The binder covers a surface of its target, a Roadblock/LC7 domain-containing protein from Myxococcota, where a helix lies beside a beta strand. Nonpolar side chains fill the space between the two, with charged ones along the margins.

Target sequence: MFAETLKKVVDNVDGGIAAVIMGLDGIPVETYVRQQDRVDINTVAMEFSFILTQVRKAGDSLAVGNLEELVVKAQRLLLICRMISPQYFIAIAITSEGNFGKARFLARLATPSLVANL

Starting minibinder, 78 residues long: DKAKEILEKIAKRLEKYFDSFELYITFKNKSKRIYYIKVKVYDKDEDGKGKLITITVIFYEDENGNGRHDISISVKKQ

The two are predicted to dock like this:
Amino acid sequence: MFAETLKKVVDNVDGGIAAVIMGLDGIPVETYVRQQDRVDINTVAMEFSFILTQVRKAGDSLAVGNLEELVVKAQRLLLICRMISPQYFIAIAITSEGNFGKARFLARLATPSLVANL
Amino acid sequence: DKAKEILEKIAKRLEKYFDSFELYITFKNKSKRIYYIKVKVYDKDEDGKGKLITITVIFYEDENGNGRHDISISVKKQ
């Protein structure tokens, strides 16, 4: 189930805050929140569903290939958005001091199981 | 060009949530090339300075990072 996968990804990353699986239409499939009141992951991810669509258009203009991942590094937050299929992505929020590399790694490892259930 | 305009609009949209941030975008094509687009936005409200937006395109010949090439585009907003 998606919830167990999201929980594993967030809980096994130092600084993990929340994660969501969402379609590019902005509709969440599953949400897991470890640290409440740090970020409204659904609202933020919804903005990124639009952003990912625009980034794909930019990538088409540059002829650079398929969008794989988008990361925002802000002062207090890292947001990692990874495409898991053409229509769905996973968004993971961690603290700015969190283990960014591990978060990206776990998201990549989770992709096959997430795709199988979509 | 059009990609630059799209990336600038995305940066402005993210300013609603973040004062300053870096945006990293990764693409991968069938030829195993990896492209990174890095967008930096810094808030420079001091003394009427505009925001600095830097767009850097980086690509690699393979997934191991071999054959790295950089193309940088810098845009300063007022």

All structures and binding effects here are computed predictions, and experiments might show otherwise. Every edit is made to the binder, and each mutant is built on and compared with the incumbent, the best design so far.

## Positions 10, 29 and 35

What comes of changing isoleucine 10 to valine, asparagine 29 to glycine and tyrosine 35 to leucine? Ile10, in the binder's helix, rests on target Ile51, Gln54 and Val55. In its strands, Asn29 grazes target Val64 and Gly65, and Tyr35 leans on that same valine.

The set is predicted to be tolerated, without gain, so the incumbent stays. Val10 reaches only target Ile51, while Leu35 still meets target Val64.

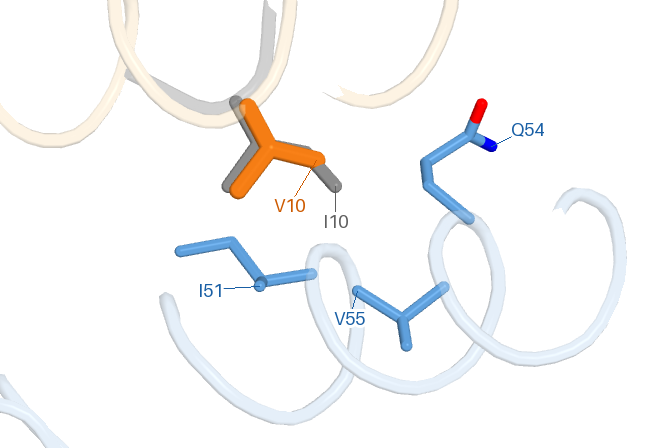
Isoleucine 10 to valine, with the old side chain gray, the new one orange, and target Ile51, Gln54 and Val55 blue. Only one of the repeated predictions is pictured each time, with dashes for its possible hydrogen bonds; the description keeps to bonds found in a majority of the models.

## Positions 21 and 24

How does the binder's first strand take phenylalanine 21 to lysine and tyrosine 24 to isoleucine? Phe21 covers target Val72 and Ala74, while Tyr24 pairs its backbone with target Val71 and lies against target Lys73.

Predicted affinity is far lower, and the mutant is dropped. It has no reliable bound structure. Burying a charge may be the cause, though this mutant cannot separate the edits.

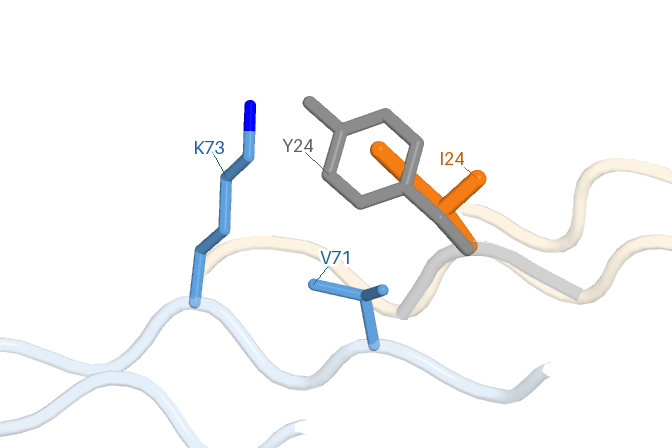
Tyrosine 24 to isoleucine beside target Val71 and Lys73.

## Positions 21 and 29

What if phenylalanine 21 to lysine, over target Val72 and Ala74, comes instead with asparagine 29 to glycine, near target Val64?

This pair is predicted to destabilize the complex severely and is discarded. Its placement is again uncertain. Gly29 appeared in a tolerated mutant, so suspicion falls on putting lysine against a nonpolar patch.

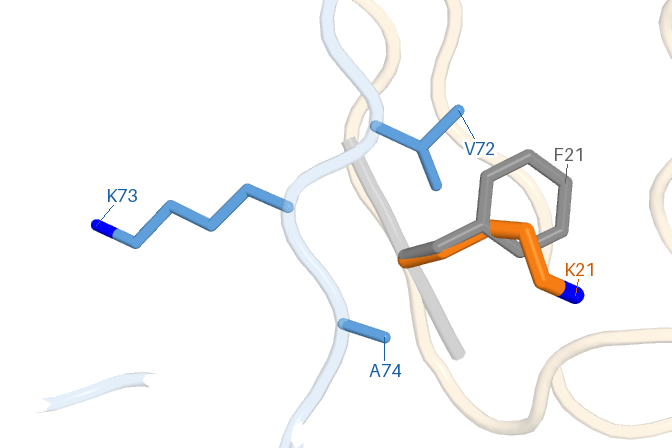
Phenylalanine 21 to lysine beside target Val72, Lys73 and Ala74.

## Positions 3 and 17

Do alanine 3 to isoleucine and tyrosine 17 to histidine make a difference? At opposite ends of the helix, Ala3 touches target Ala58 and Leu62, and Tyr17 hydrogen-bonds to target Glu47.

Predicted affinity is about the same, and the incumbent remains. Ile3 keeps both partners. His17 touches target Glu47 without the hydrogen bond, which suggests that bond is dispensable.

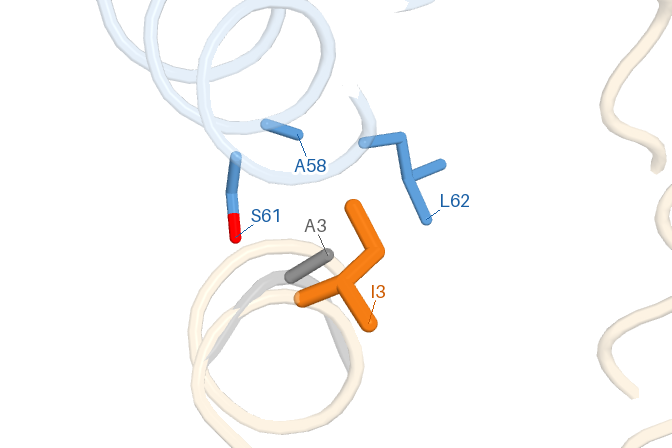
Alanine 3 to isoleucine near target Ala58, Ser61 and Leu62.

## Positions 3, 13 and 27

What about alanine 3 to aspartate, arginine 13 to tyrosine and phenylalanine 27 to tryptophan? Ala3 faces target Ala58 and Leu62, Arg13 forms a salt bridge with target Glu47, and Phe27, on the first strand, nestles among target Val55, Gly59 and Val64 through Leu67.

These edits are expected to reduce affinity sharply and are not kept. No dependable pose emerges. A charge against nonpolar surface, a lost salt bridge or an oversized ring could each contribute.

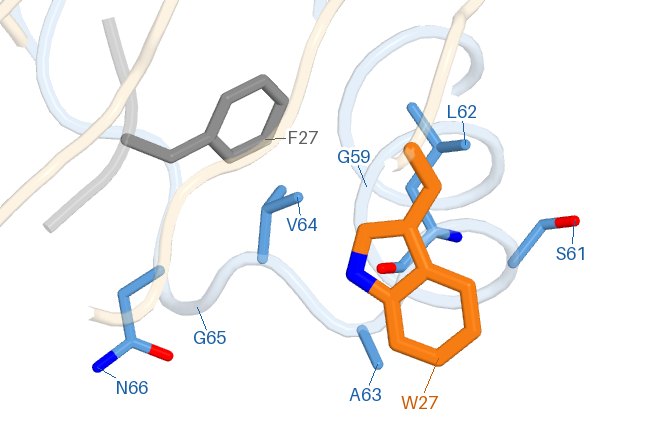
Phenylalanine 27 to tryptophan, with the mutant laid onto the earlier design's pose, near target Gly59, Leu62, Val64 and Asn66.

## Positions 22 and 25

How do glutamate 22 to tyrosine and isoleucine 25 to tryptophan fare in the first strand? Glu22 shares a backbone hydrogen bond with target Lys73, and Ile25 sits against target Val55 and Leu70.

The pair is predicted to be highly damaging, so the incumbent holds. The mutant cannot be placed with confidence, perhaps because tryptophan is too bulky for the space between the target's helix and strand.

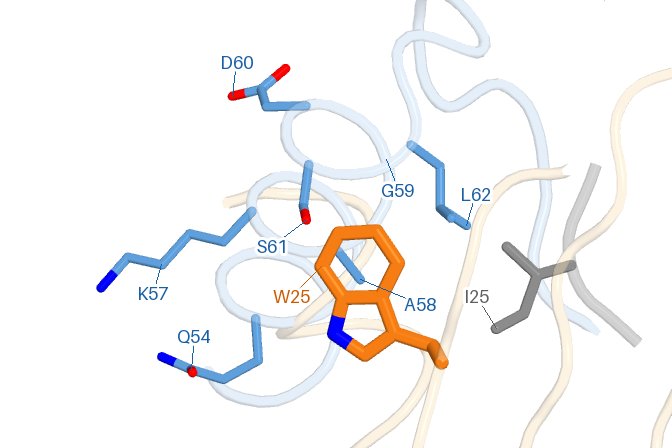
Isoleucine 25 to tryptophan, with the mutant laid onto the earlier design's pose, near target Gln54, Ala58 and Leu62.

## Positions 14 and 18

What follows from leucine 14 to histidine and phenylalanine 18 to methionine? In the helix, Leu14 contacts target Phe48 and Ile51, and Phe18 contacts target Val72, Ala74 and Leu77.

Together they are predicted to diminish binding greatly, and neither is kept. The bound arrangement is unclear. Polar histidine plausibly suits this greasy patch poorly, though losing the ring at 18 may also matter.

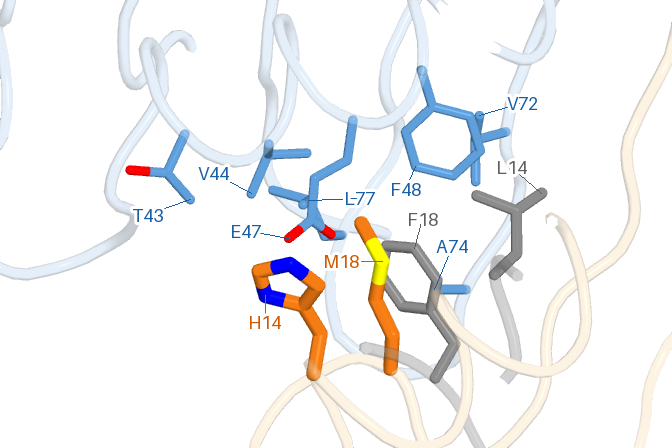
Leucine 14 to histidine and phenylalanine 18 to methionine near target Phe48, Val72, Ala74 and Leu77.

## Positions 10 and 29

What is the effect of isoleucine 10 to leucine with asparagine 29 to methionine? Ile10 lies on target Ile51, Gln54 and Val55, while Asn29 skims target Val64 and Gly65.

Predicted affinity is lower, and the incumbent stands. With no trustworthy pose, contacts cannot explain why, although leucine's different branching may fit less well.

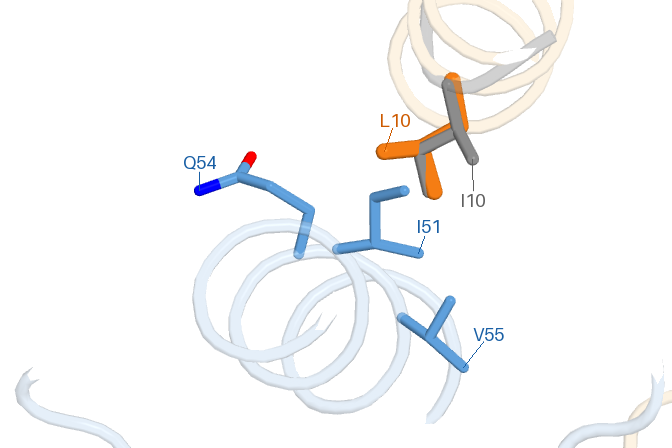
Isoleucine 10 to leucine beside target Ile51, Gln54 and Val55.

## Positions 19 and 24

What happens when aspartate 19 to glycine accompanies tyrosine 24 to isoleucine? Asp19, in the loop after the helix, has no lasting target contact. Tyr24 meets target Val71 and Lys73.

The mutant is predicted to stabilize the complex and becomes the incumbent. Ile24 keeps the backbone bond to target Val71 but leaves target Lys73. Binder Leu7 now reaches target Ala58, and Phe18 trades target Leu77 for Phe48. Glycine may ease the turn from helix to strand. The presence of Ile24 here also points further to Lys21 as the earlier problem.

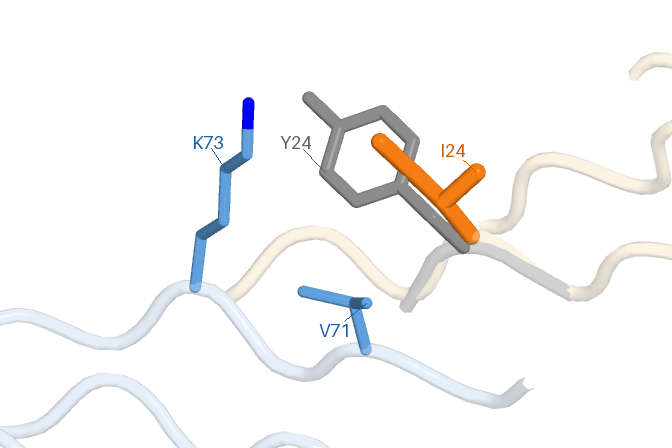
Tyrosine 24 to isoleucine with target Val71 and Lys73.

## Positions 4, 17 and 35

Where do lysine 4 to valine, tyrosine 17 to aspartate and tyrosine 35 to asparagine lead? Lys4, in the helix, has no regular target partner, Tyr17 bonds to target Glu47, and Tyr35 touches target Val64.

The trio is expected to enhance affinity and is carried forward. Yet Asp17 puts a like charge near target Glu47, Val4 and Asn35 make no persistent contact, and Phe18 loses target Val72. The contacts do not explain the gain.

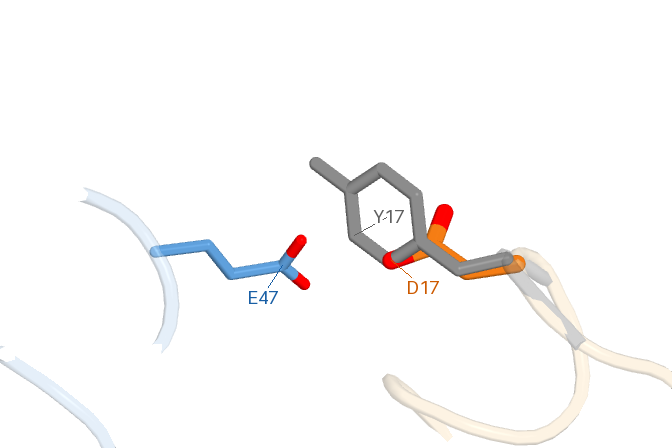
Tyrosine 17 to aspartate beside target Glu47.

## Positions 26 and 32

How does the sheet respond to threonine 26 to isoleucine and lysine 32 to proline? Thr26 pairs its backbone with target Glu68 and Glu69, while Lys32, in the second strand, stays off the target.

The edits are predicted to diminish binding and are set aside. Ile26 retains the pairing and adds side-chain contact with target Glu69, while binder Arg68 approaches the like charge of target Arg104. That repulsion may hurt, as may proline, which lacks the backbone hydrogen that strands use for pairing.

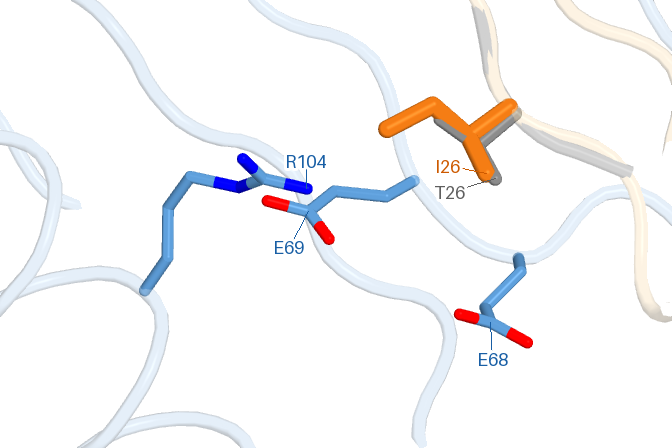
Threonine 26 to isoleucine near target Glu68, Glu69 and Arg104.

## Positions 18 and 20

What do phenylalanine 18 to tyrosine and serine 20 to leucine bring? Phe18 now rests on target Phe48 and Ala74, and Ser20, in the loop, brushes target Ala74 and Gln75.

Predicted affinity is higher, making this the incumbent. Tyr18 hydrogen-bonds to target Glu47 and touches target Leu77, while Leu20 covers target Ala74. The binder's backbone from Lys16 to Gly19 gains hydrogen bonds with target Gln75 and Arg76. This network probably anchors the end of the helix, though neither edit can be credited alone.

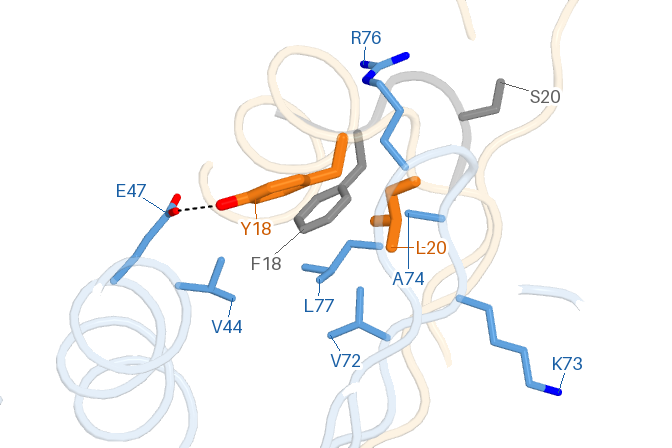
Phenylalanine 18 to tyrosine and serine 20 to leucine near target Glu47, Ala74, Arg76 and Leu77.

## Positions 2, 26 and 72

What if threonine 26 to isoleucine comes with lysine 2 to leucine and serine 72 to valine? Thr26 pairs with target Glu68 and Glu69, but neither Lys2 in the helix nor Ser72 in the fourth strand engages the target.

This combination is predicted to boost binding and takes over as incumbent. Ile26 again lies against target Glu69, and Leu2 grazes target Ser61. Binder Ile73 gains target Leu62, while Ile25 loses target Leu70. Isoleucine and valine favor strands and may firm up the sheet, which casts suspicion on Pro32 in the earlier mutant.

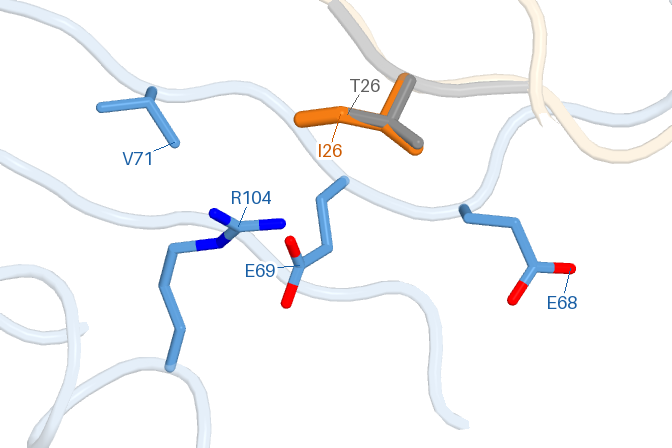
Threonine 26 to isoleucine with target Glu68, Glu69, Val71 and Arg104.

## Positions 32 and 58

Do lysine 32 to proline and isoleucine 58 to threonine matter? They fall in the binder's second and third strands, and neither old residue steadily touches the target.

They are predicted to destabilize the complex greatly and are rejected. The new residues also stay off the target, but binder Ile37 and Ile73 both lose target Leu62, suggesting a disturbed sheet.

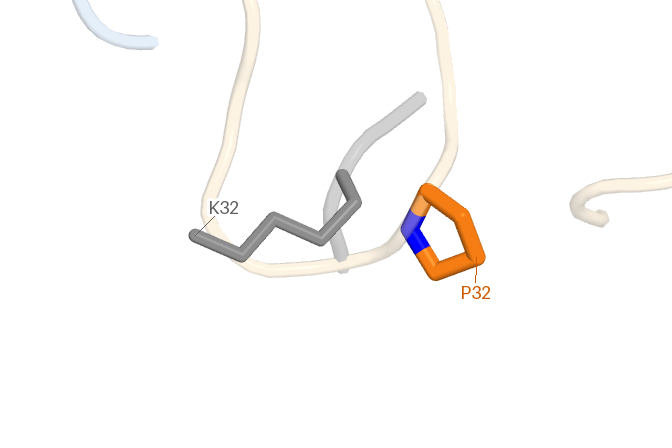
Lysine 32 to proline, with no target residue close enough to draw.

## Positions 10, 32 and 60

What results from isoleucine 10 to valine, lysine 32 to proline and tyrosine 60 to lysine? Ile10 now touches just target Ile51, while Lys32 and the third strand's Tyr60 lie outside the interface.

Predicted affinity is much lower, so the incumbent is unchanged. Val10 keeps its partner, but binder Ile73 loses target Leu62. Every mutant carrying Pro32 has fared worse, which implicates proline without isolating it.

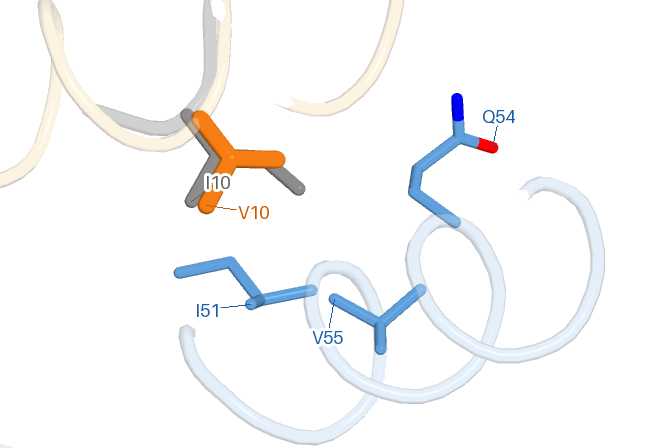
Isoleucine 10 to valine with target Ile51, Gln54 and Val55.

## Positions 12, 15 and 37

How about lysine 12 to methionine, glutamate 15 to asparagine and isoleucine 37 to arginine? In the helix, Lys12 has no stable target contact and Glu15 skims target Arg76. Ile37, in the second strand, presses on target Leu62.

The set is predicted to be very damaging and is left behind. Met12 and Asn15 change little locally, but Arg37 scarcely reaches target Leu62. Binder Lys16, Leu23 and Asn35 lose interactions with target Arg76, Val72 and Val64 respectively, although Phe21 gains target Gln75 and Ile25 regains target Leu70. A charge replacing nonpolar packing is the likeliest cause.

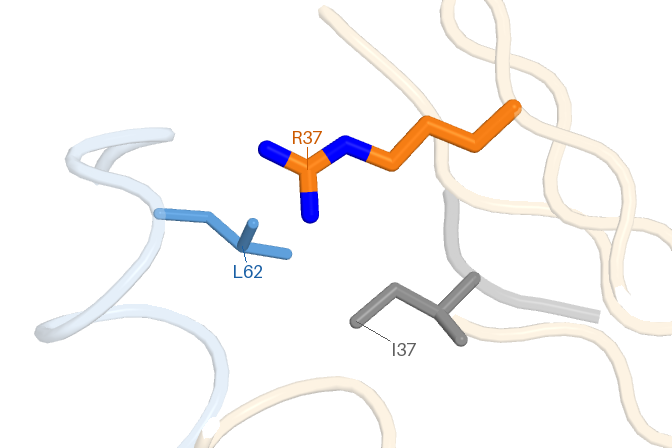
Isoleucine 37 to arginine beside target Leu62, with the old binder laid onto the new pose.

## What the target wants

The best design overall is the mutant that added Leu2, Ile26 and Val72, inheriting Val4, Asp17, Tyr18, Gly19, Leu20, Ile24 and Asn35. Its predicted affinity is far higher than the starting design's, and its interface is modelled with confidence.

Final sequence: DLAVEILEKIAKRLEKDYGLFELIIIFKNKSKRINYIKVKVYDKDEDGKGKLITITVIFYEDENGNGRHDIVISVKKQ

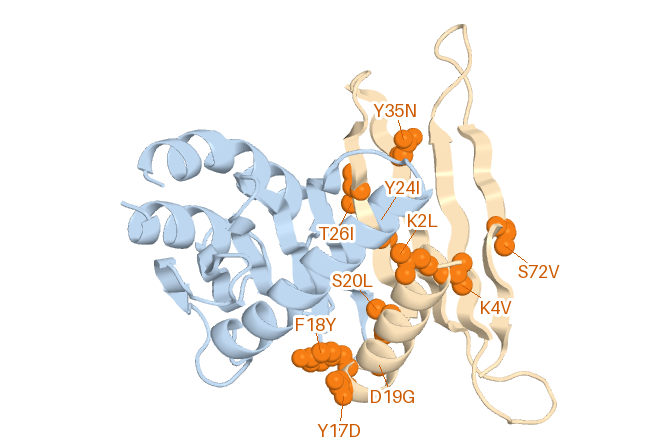
The whole final complex, with the target pale blue, the binder pale orange, and side chains that differ from the start as orange spheres.

The predictions favor a binder strand, from Phe21 to Lys28, that pairs its backbone with target Asn66 through Lys73 and offers nonpolar side chains at 21, 23, 25 and 27. Beside it, binder Ala3, Ile6, Leu7, Ile10 and Leu14 give the target's helix a hydrophobic partner, while binder Ile37, Phe59 and Ile73 cover target Leu62 and Val64. At the polar margin, they favor Arg13 and Tyr18 facing target Glu47, and a glycine-containing turn that bonds to target Gln75 and Arg76.

What to avoid is less certain, because the edits came in groups. The predictions argue against charged or polar residues at binder positions 14, 21 and 37, tryptophan at 25 or 27, and proline at 32, where the sheet appears to support the interface from a distance.